The target is a bacterial DUF971 domain-containing protein.

Target sequence: MPIPALIIPLMEEKALRLLWDDDQISTYPFPYLRGWCPCAGCQGHSGDRQFIKVENPQLATIKPVGNYALNLGWHDGHDTGIYTFEFLRTLSEEVAAFNAAAAER

The binder is a helical minibinder of 84 residues, starting from: QKALEEKEKYLKEAIGEVFNNLKRIMRKSRKLSPEEVIELLEEFFKSIDKPSDYYDVKYIKDKEKALKVAKEAVILFFEELKNQ

This is the structural model for those sequences.
């Protein structure tokens, strides 16, 4: 399982960039990361993944969780999301669809 | 590679394990060019003051010197890899 070697918050671009130890580069817009927050409060009990639209989210903190995940905290005080590296890789594969949808709006 | 070892010692104090992580990537995959690694380092140094809880690098005495030393170490490390 690849792990991040560099974690680069691009605050002006409002995105998080990861360099993985398999040399892949992933860039996640903040609305995308915040919208797919995996915590129970955001996902509820439906069993299906739900995207939550949050206006203009700003990343505030990034904390390691063991050797397998990141905890992302946001300026609105939301800090319960634990993004496993496996989940972040999945999100990286799906980000193109998100960017295409955003451009149409 | 005494010059590289001195730069690595400095970098460990300045930016923690960041350069050691990059070395592992450069050695393992060899897909990234020196120019690509240097661009990522420039972005990293721009970001280091915000948010910073992930890195055990709360402040760097001289960011421009640390970046210069990091770029030099990348070049030296790639030269070392060519000679293996």
């Amino acid at each position: 399982m690849p792990i991040p070697a560099l974690i680069i918050p691009l605050m002006e671009e409002k995105a998080l960039r990861l360099l993985w130890d398999d040399d892949q580069i992933s860039t996640y817009p903040f609305p995308y990361l915040r919208g797919w927050c995996p915590c129970a409060g955001c996902q509820g009990h439906s069993g299906d993944r739900q995207f939550i639209k949050v206006e203009n989210p700003q990343l505030a903190t990034i904390k390691p969780v063991g050797n397998y995940a990141l905890n992302l905290g946001w300026h609105d005080g939301h800090d319960t999301g634990i993004y496993t590296f496996e989940f972040l890789r999945t999100l990286s594969e799906e980000v193109a669809a998100f960017n295409a949808a955003a451009a149409e709006r | 590679q005494k010059a590289l070892e001195e730069k690595e010692k400095y970098l460990k104090e300045a930016i923690g394990e960041v350069f050691n992580n990059l070395k592992r990537i450069m050695r393992k995959s060899r897909k990234l060019s020196p120019e690509e690694v240097i661009e990522l380092l420039e972005e990293f140094f721009k970001s280091i003051d915000k948010p910073s809880d992930y890195y055990d690098v709360k402040y760097i005495k001289d960011k421009e010197k640390a970046l210069k030393v990091a770029k030099e170490a990348v070049i030296l490390f790639f030269e070392e890899l060519k000679n293996q």

The site lies mostly on the target's strands. It spans the nonpolar run from A5 to L10, the stretch from R17 to I25, which includes the acidic D21 and D23, and the segment from L59 to P64. The binder meets it with helices 2 and 3 and the loop after each.

All structures and binding effects here are computed, and however plausible, none has been measured. Each candidate is made from the best design so far, called the reference, and compared with it.

## Candidate 1: D56G

My guess from the model is that D56G leaves binding about unchanged. Binder D56 sits in the loop after helix 3 and has no lasting contact with the target, and neither does the glycine. Binder L32, L40 and P51 lose some packing at no evident cost. The starting design remains the reference.

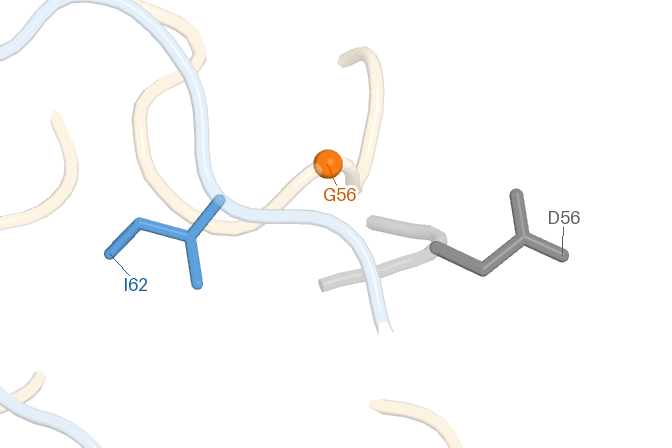
D56G near target I62, with the old binder overlaid on the new pose, the old side chain in gray, the new residue in orange and the target in blue. Throughout, dashed lines are the polar contacts of just the one model drawn; a bond that most other predictions lack is treated as absent in the text.

## Candidate 2: E43G

Compared with the reference, E43G is predicted to reduce affinity. Binder E43, on helix 3, rests against target I8 and forms a salt bridge with target R17. With glycine, the binder cannot be placed reliably, so there are no new contacts to inspect. Losing the charge pair is a plausible cause, and glycine may also loosen the helix. E43 stays.

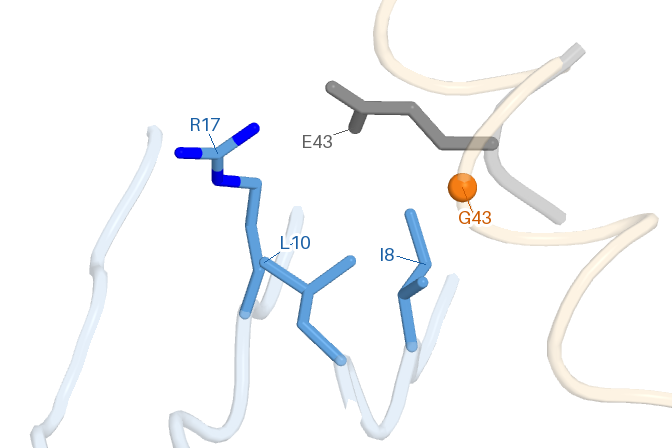
E43G with target I8, L10 and R17.

## Candidate 3: E36L

Note on E36L: predicted binding goes up sharply. Binder E36, on helix 3, makes no consistent contact, whereas the leucine grazes target I25. Further along the helix, binder L40 gains target I8 and binder E43 gains target L10, while binder P51 loses target A60.

A nonpolar side chain probably suits the neighbourhood of target I25 better than a carboxylate and may help the helix settle. The light direct contact alone hardly explains so large a gain. E36L is carried forward.

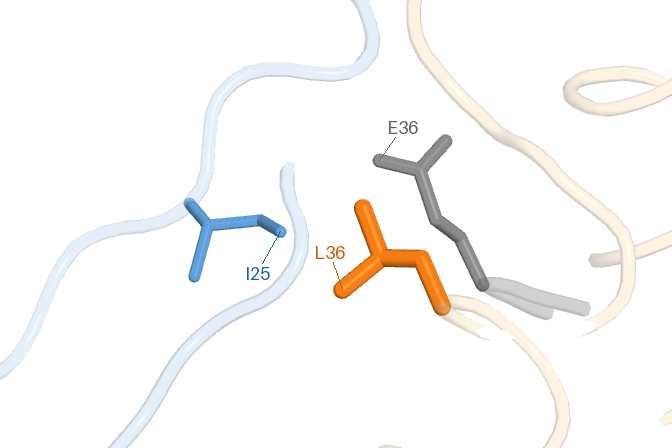
E36L beside target I25.

## Candidate 4: F44I+D53Y

Given F44I+D53Y, modelled binding drops steeply. On binder helix 3, isoleucine still meets target L6 and I8, as F44 does. In the following loop, the reference's D53 lies against target K63 and shares a backbone hydrogen bond with target I62. The tyrosine touches target T61 and K63 but lacks that bond.

Binder L40 also loses target L19, E43 loses target I8, and L32 shifts from target D23 to L19. A beta-branched residue may unsettle the helix, or the tyrosine may displace the loop, but the two effects cannot be separated. Neither change is kept.

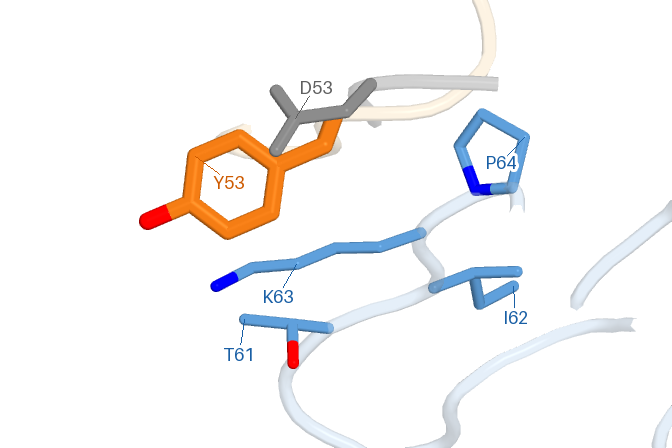
D53Y with target T61, I62, K63 and P64.

## Candidate 5: K50S

With K50S, the computed interface is likely better than that of the reference. Binder K50, in the loop after helix 3, contacts target M11. Serine keeps that contact and adds target P9, and binder L22 comes against target L6. A small, uncharged residue may fit beside this nonpolar patch more easily than a long lysine. K50S joins E36L in the reference.

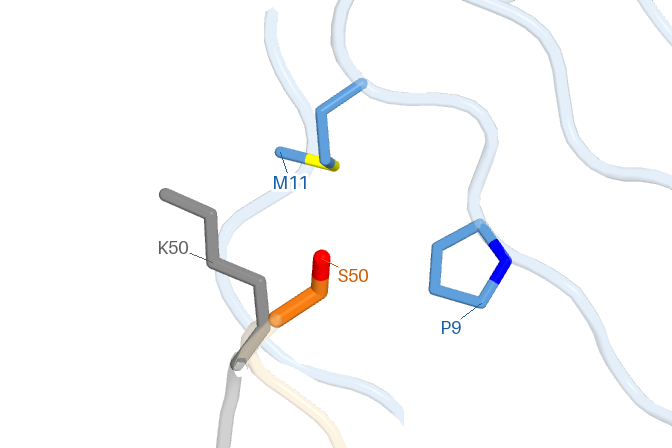
K50S with target P9 and M11.

## Candidate 6: F44Y+Y54F

Put simply, F44Y+Y54F is expected to make the binder stick about as before. At binder position 44, tyrosine retains the contacts with target L6 and I8. In the loop, binder Y54 lies against target I7, P64 and L70, whereas phenylalanine meets target P9, T61 and I62. Binder D53 also picks up target T61. Both positions remain aromatic, and the loop seems to trade one surface for a comparable one. The reference stands.

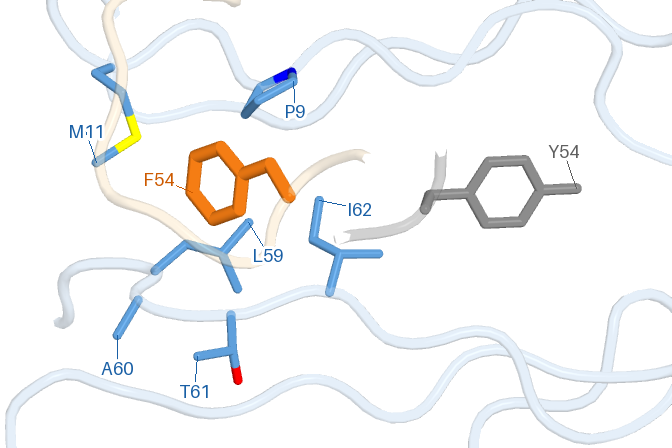
Y54F with target P9, M11 and L59 to I62, the old binder overlaid on the new pose.

## Candidate 7: I25H

My expectation from the model is that I25H greatly weakens binding. The binder's I25, on helix 2, sits against target L19, D21 and D23. Histidine touches target A5 and D21 and hydrogen-bonds to D23, but no longer reaches L19. Binder S29 loses its packing against target D23, and binder F44 loses target I8. The new bond apparently cannot make up for the poorer fit of a polar ring. The change is dropped.

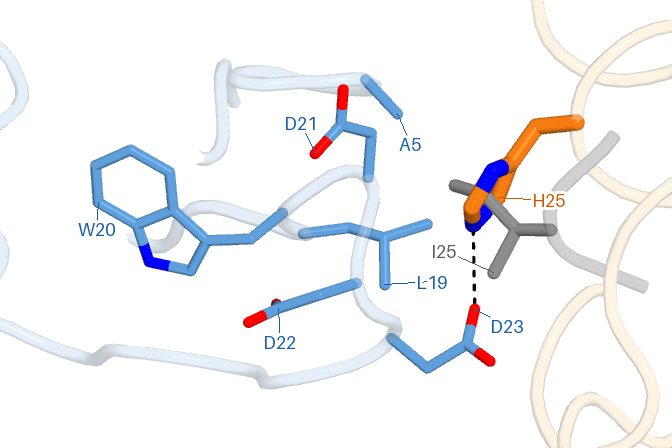
Binder I25H with target A5 and L19 to D23.

## Candidate 8: K31R

K31R is predicted to roughly preserve the affinity of the reference. Binder K31, in the loop between helices 2 and 3, leans on target D23. Arginine does too, adding hydrogen bonds to that residue's backbone and to target Q24, while binder L40 loses target I25. The added bonds may gain little because water competes for the same groups. K31 stays.

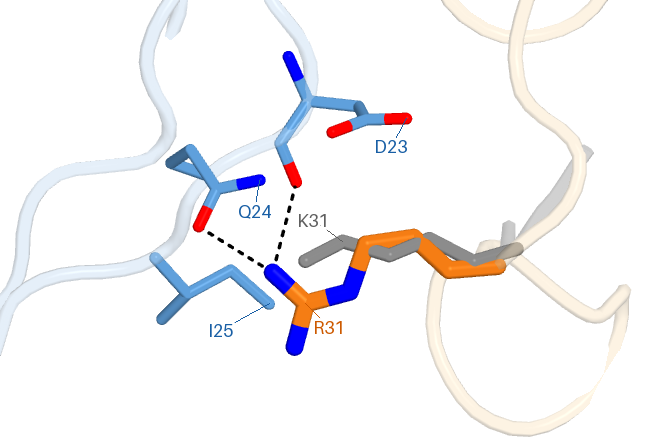
K31R with target D23, Q24 and I25.

## Candidate 9: F44Y+Y55E

Note on F44Y+Y55E: predicted binding more or less stays put. Binder Y44 again covers target L6 and I8. Binder Y55, in the loop, rests on target I7 and hydrogen-bonds to its backbone, whereas glutamate only brushes target P64.

Binder K31 also loses target D23, D53 loses its backbone bond to target I62, and Y54 loses target L70. The contacts do not explain why these losses cost so little. Neither change is carried forward.

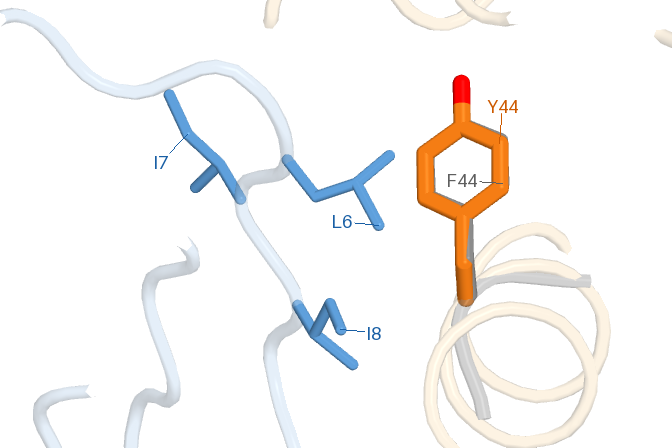
F44Y with target L6, I7 and I8.

## Candidate 10: I25N

Given I25N on binder helix 2, computed binding drops. Asparagine stays against target D21 and hydrogen-bonds to target D23 and the backbone of W20, but gives up isoleucine's contact with target L19. Binder S29 and K31 lose packing against target D23, and F44 loses target I8, although binder P51 and Y54 gain target P9 and I62, respectively. As with histidine, hydrogen bonds seem a poor exchange for a nonpolar fit here. The reference is unchanged.

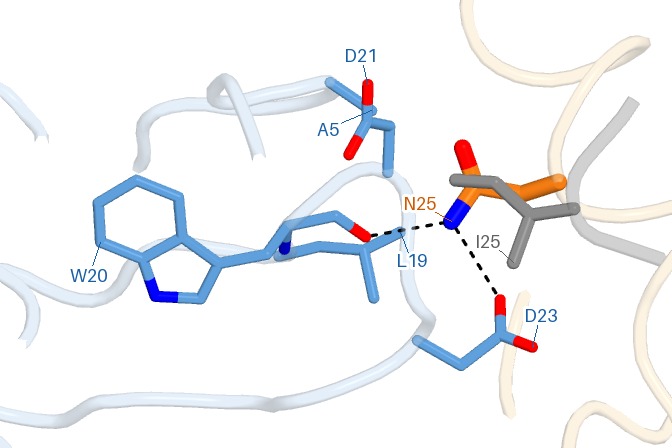
Binder I25N with target A5, L19, W20, D21 and D23.

## Candidate 11: D53L

The modelled interface with D53L is likely on a par with that of the reference. This binder loop position gives up target K63 and the backbone bond to target I62, and the leucine settles against target P9. Binder Y54 loses target P64 and L70, and Y55 loses its hydrogen bond to target I7. The loop appears able to rearrange at little cost, perhaps helped by the new nonpolar contact. D53L is not kept.

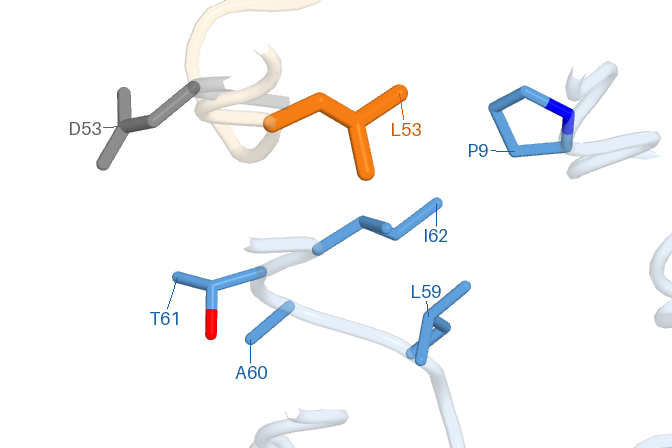
D53L with target P9 and L59 to I62, the old binder overlaid on the new pose.

## Candidate 12: K31M

Put simply, K31M is predicted to make the binder stick less tightly. The loop lysine lies against target D23, which methionine only skims, and binder Y54 gains target I62. Since arginine is tolerated and methionine is long but neutral, a positive charge near this acidic part of the target probably matters. K31 stays.

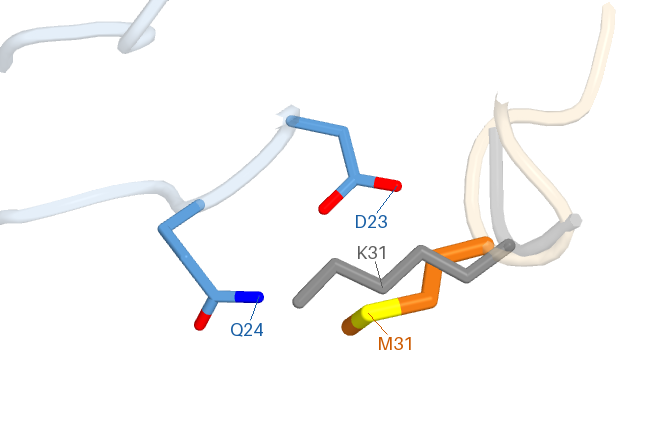
K31M with target D23 and Q24.

## Candidate 13: L32Y

My reading of the prediction is that L32Y weakens binding severely. In the reference, binder L32 sits in the loop before helix 3 and touches target D23. The tyrosine candidate yields no trustworthy arrangement of the complex. Its ring may be too bulky for the space, though there are no contacts to confirm this. L32 stays.

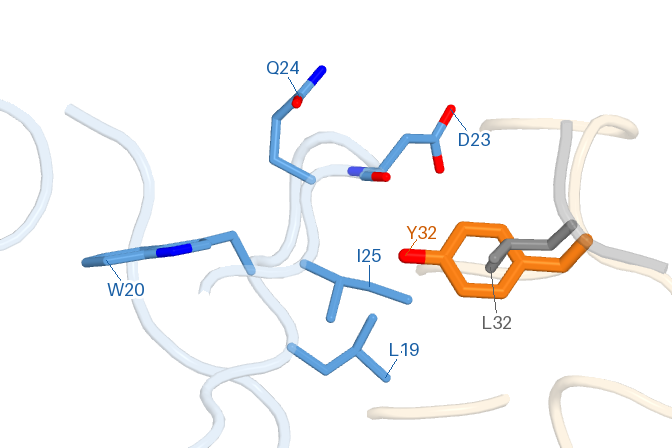
L32Y with target L19, W20, D23, Q24 and I25.

## Candidate 14: L40V

Compared with the reference, L40V is predicted to reduce affinity by a wide margin. Binder L40 extends from helix 3 into a nonpolar patch formed by target I8, L19 and I25. Valine makes only glancing contact with target L6, I8 and I25 and misses L19. It is probably too short to fill the patch, and its branching is less suited to a helix. L40 stays.

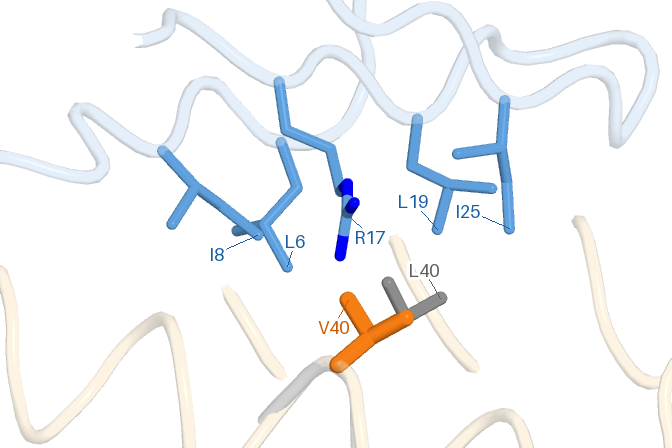
L40V with target L6, I8, R17, L19 and I25.

## Candidate 15: S52F

Note on S52F: computed binding stays about level. Binder S52, in the loop after helix 3, touches target I62. Phenylalanine spreads over target P9, M11, L59, A60 and T61. Binder Y54 gains target I62, while D53 loses its backbone bond to that residue. The wider coverage may be offset by the cost of fitting a ring into the loop. The reference stands.

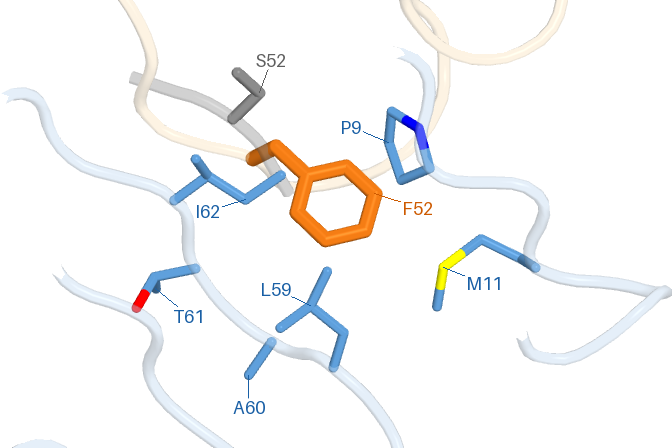
S52F with target P9, M11 and L59 to I62.

## Candidate 16: I25V+D53S

Given I25V+D53S, predicted binding rises. On binder helix 2, valine keeps isoleucine's contacts with target D21 and D23 but not L19. In the loop, serine gives up aspartate's contacts with target I62 and K63 and lightly touches target P9. Binder S52 gains target L59 and A60, and Y54 gains target I62, while L22 loses target L6 and L40 loses target I25.

Valine preserves a branched, nonpolar shape, and serine may let the loop lie closer, but neither can be credited alone. Because valine also loses target L19, that loss is unlikely to explain the histidine and asparagine results by itself. Both changes are carried forward.

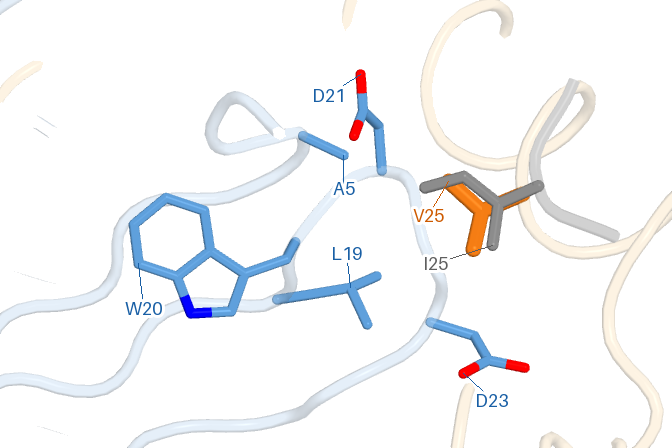
Binder I25V with target A5, L19, W20, D21 and D23.

## The resulting design

The best design overall carries I25V+E36L+K50S+D53S. Its interface is modelled with confidence, and it is predicted to bind far better than the start.

Final sequence: QKALEEKEKYLKEAIGEVFNNLKRVMRKSRKLSPELVIELLEEFFKSIDSPSSYYDVKYIKDKEKALKVAKEAVILFFEELKNQ

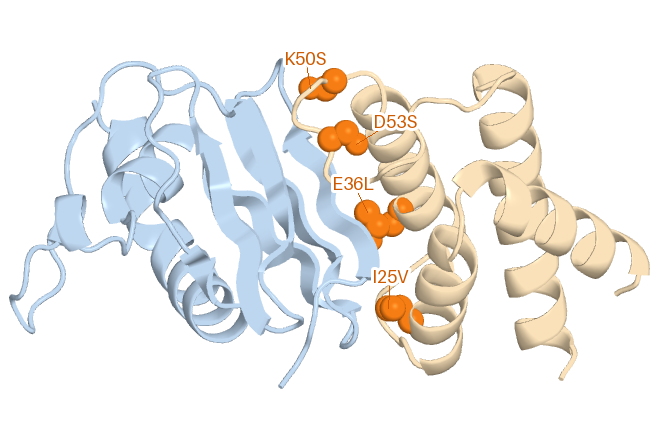
The final complex, with the target in pale blue, the binder in pale orange and the side chains from I25V+E36L+K50S+D53S as orange spheres.

## What this target wants

The predictions favor a nonpolar face on binder helix 3, with L36 against target I25, L40 against target I8 and L19, and F44 against target L6 and I8. Leucine does far better than glutamate at 36 or valine at 40, and tyrosine appears tolerated at 44. Salt bridges border this face, from binder E43 to target R17 and from binder K46, which is never varied, to target E12.

Around target D21 and D23, the predictions favor a compact, nonpolar residue at binder position 25, a positive charge at 31 and leucine at 32, with binder S29 supplying a hydrogen bond. The loop after helix 3 is more forgiving. Serine is favored at 50 and, alongside V25, at 53, while binder Y54 and Y55 cover the surface around target I7 without appearing irreplaceable.

The predictions argue against histidine or asparagine at binder position 25, methionine at 31, tyrosine at 32, shortening L40 or E43, and the pair F44I+D53Y. Extra hydrogen bonds or broader loop contacts do not by themselves improve predicted binding.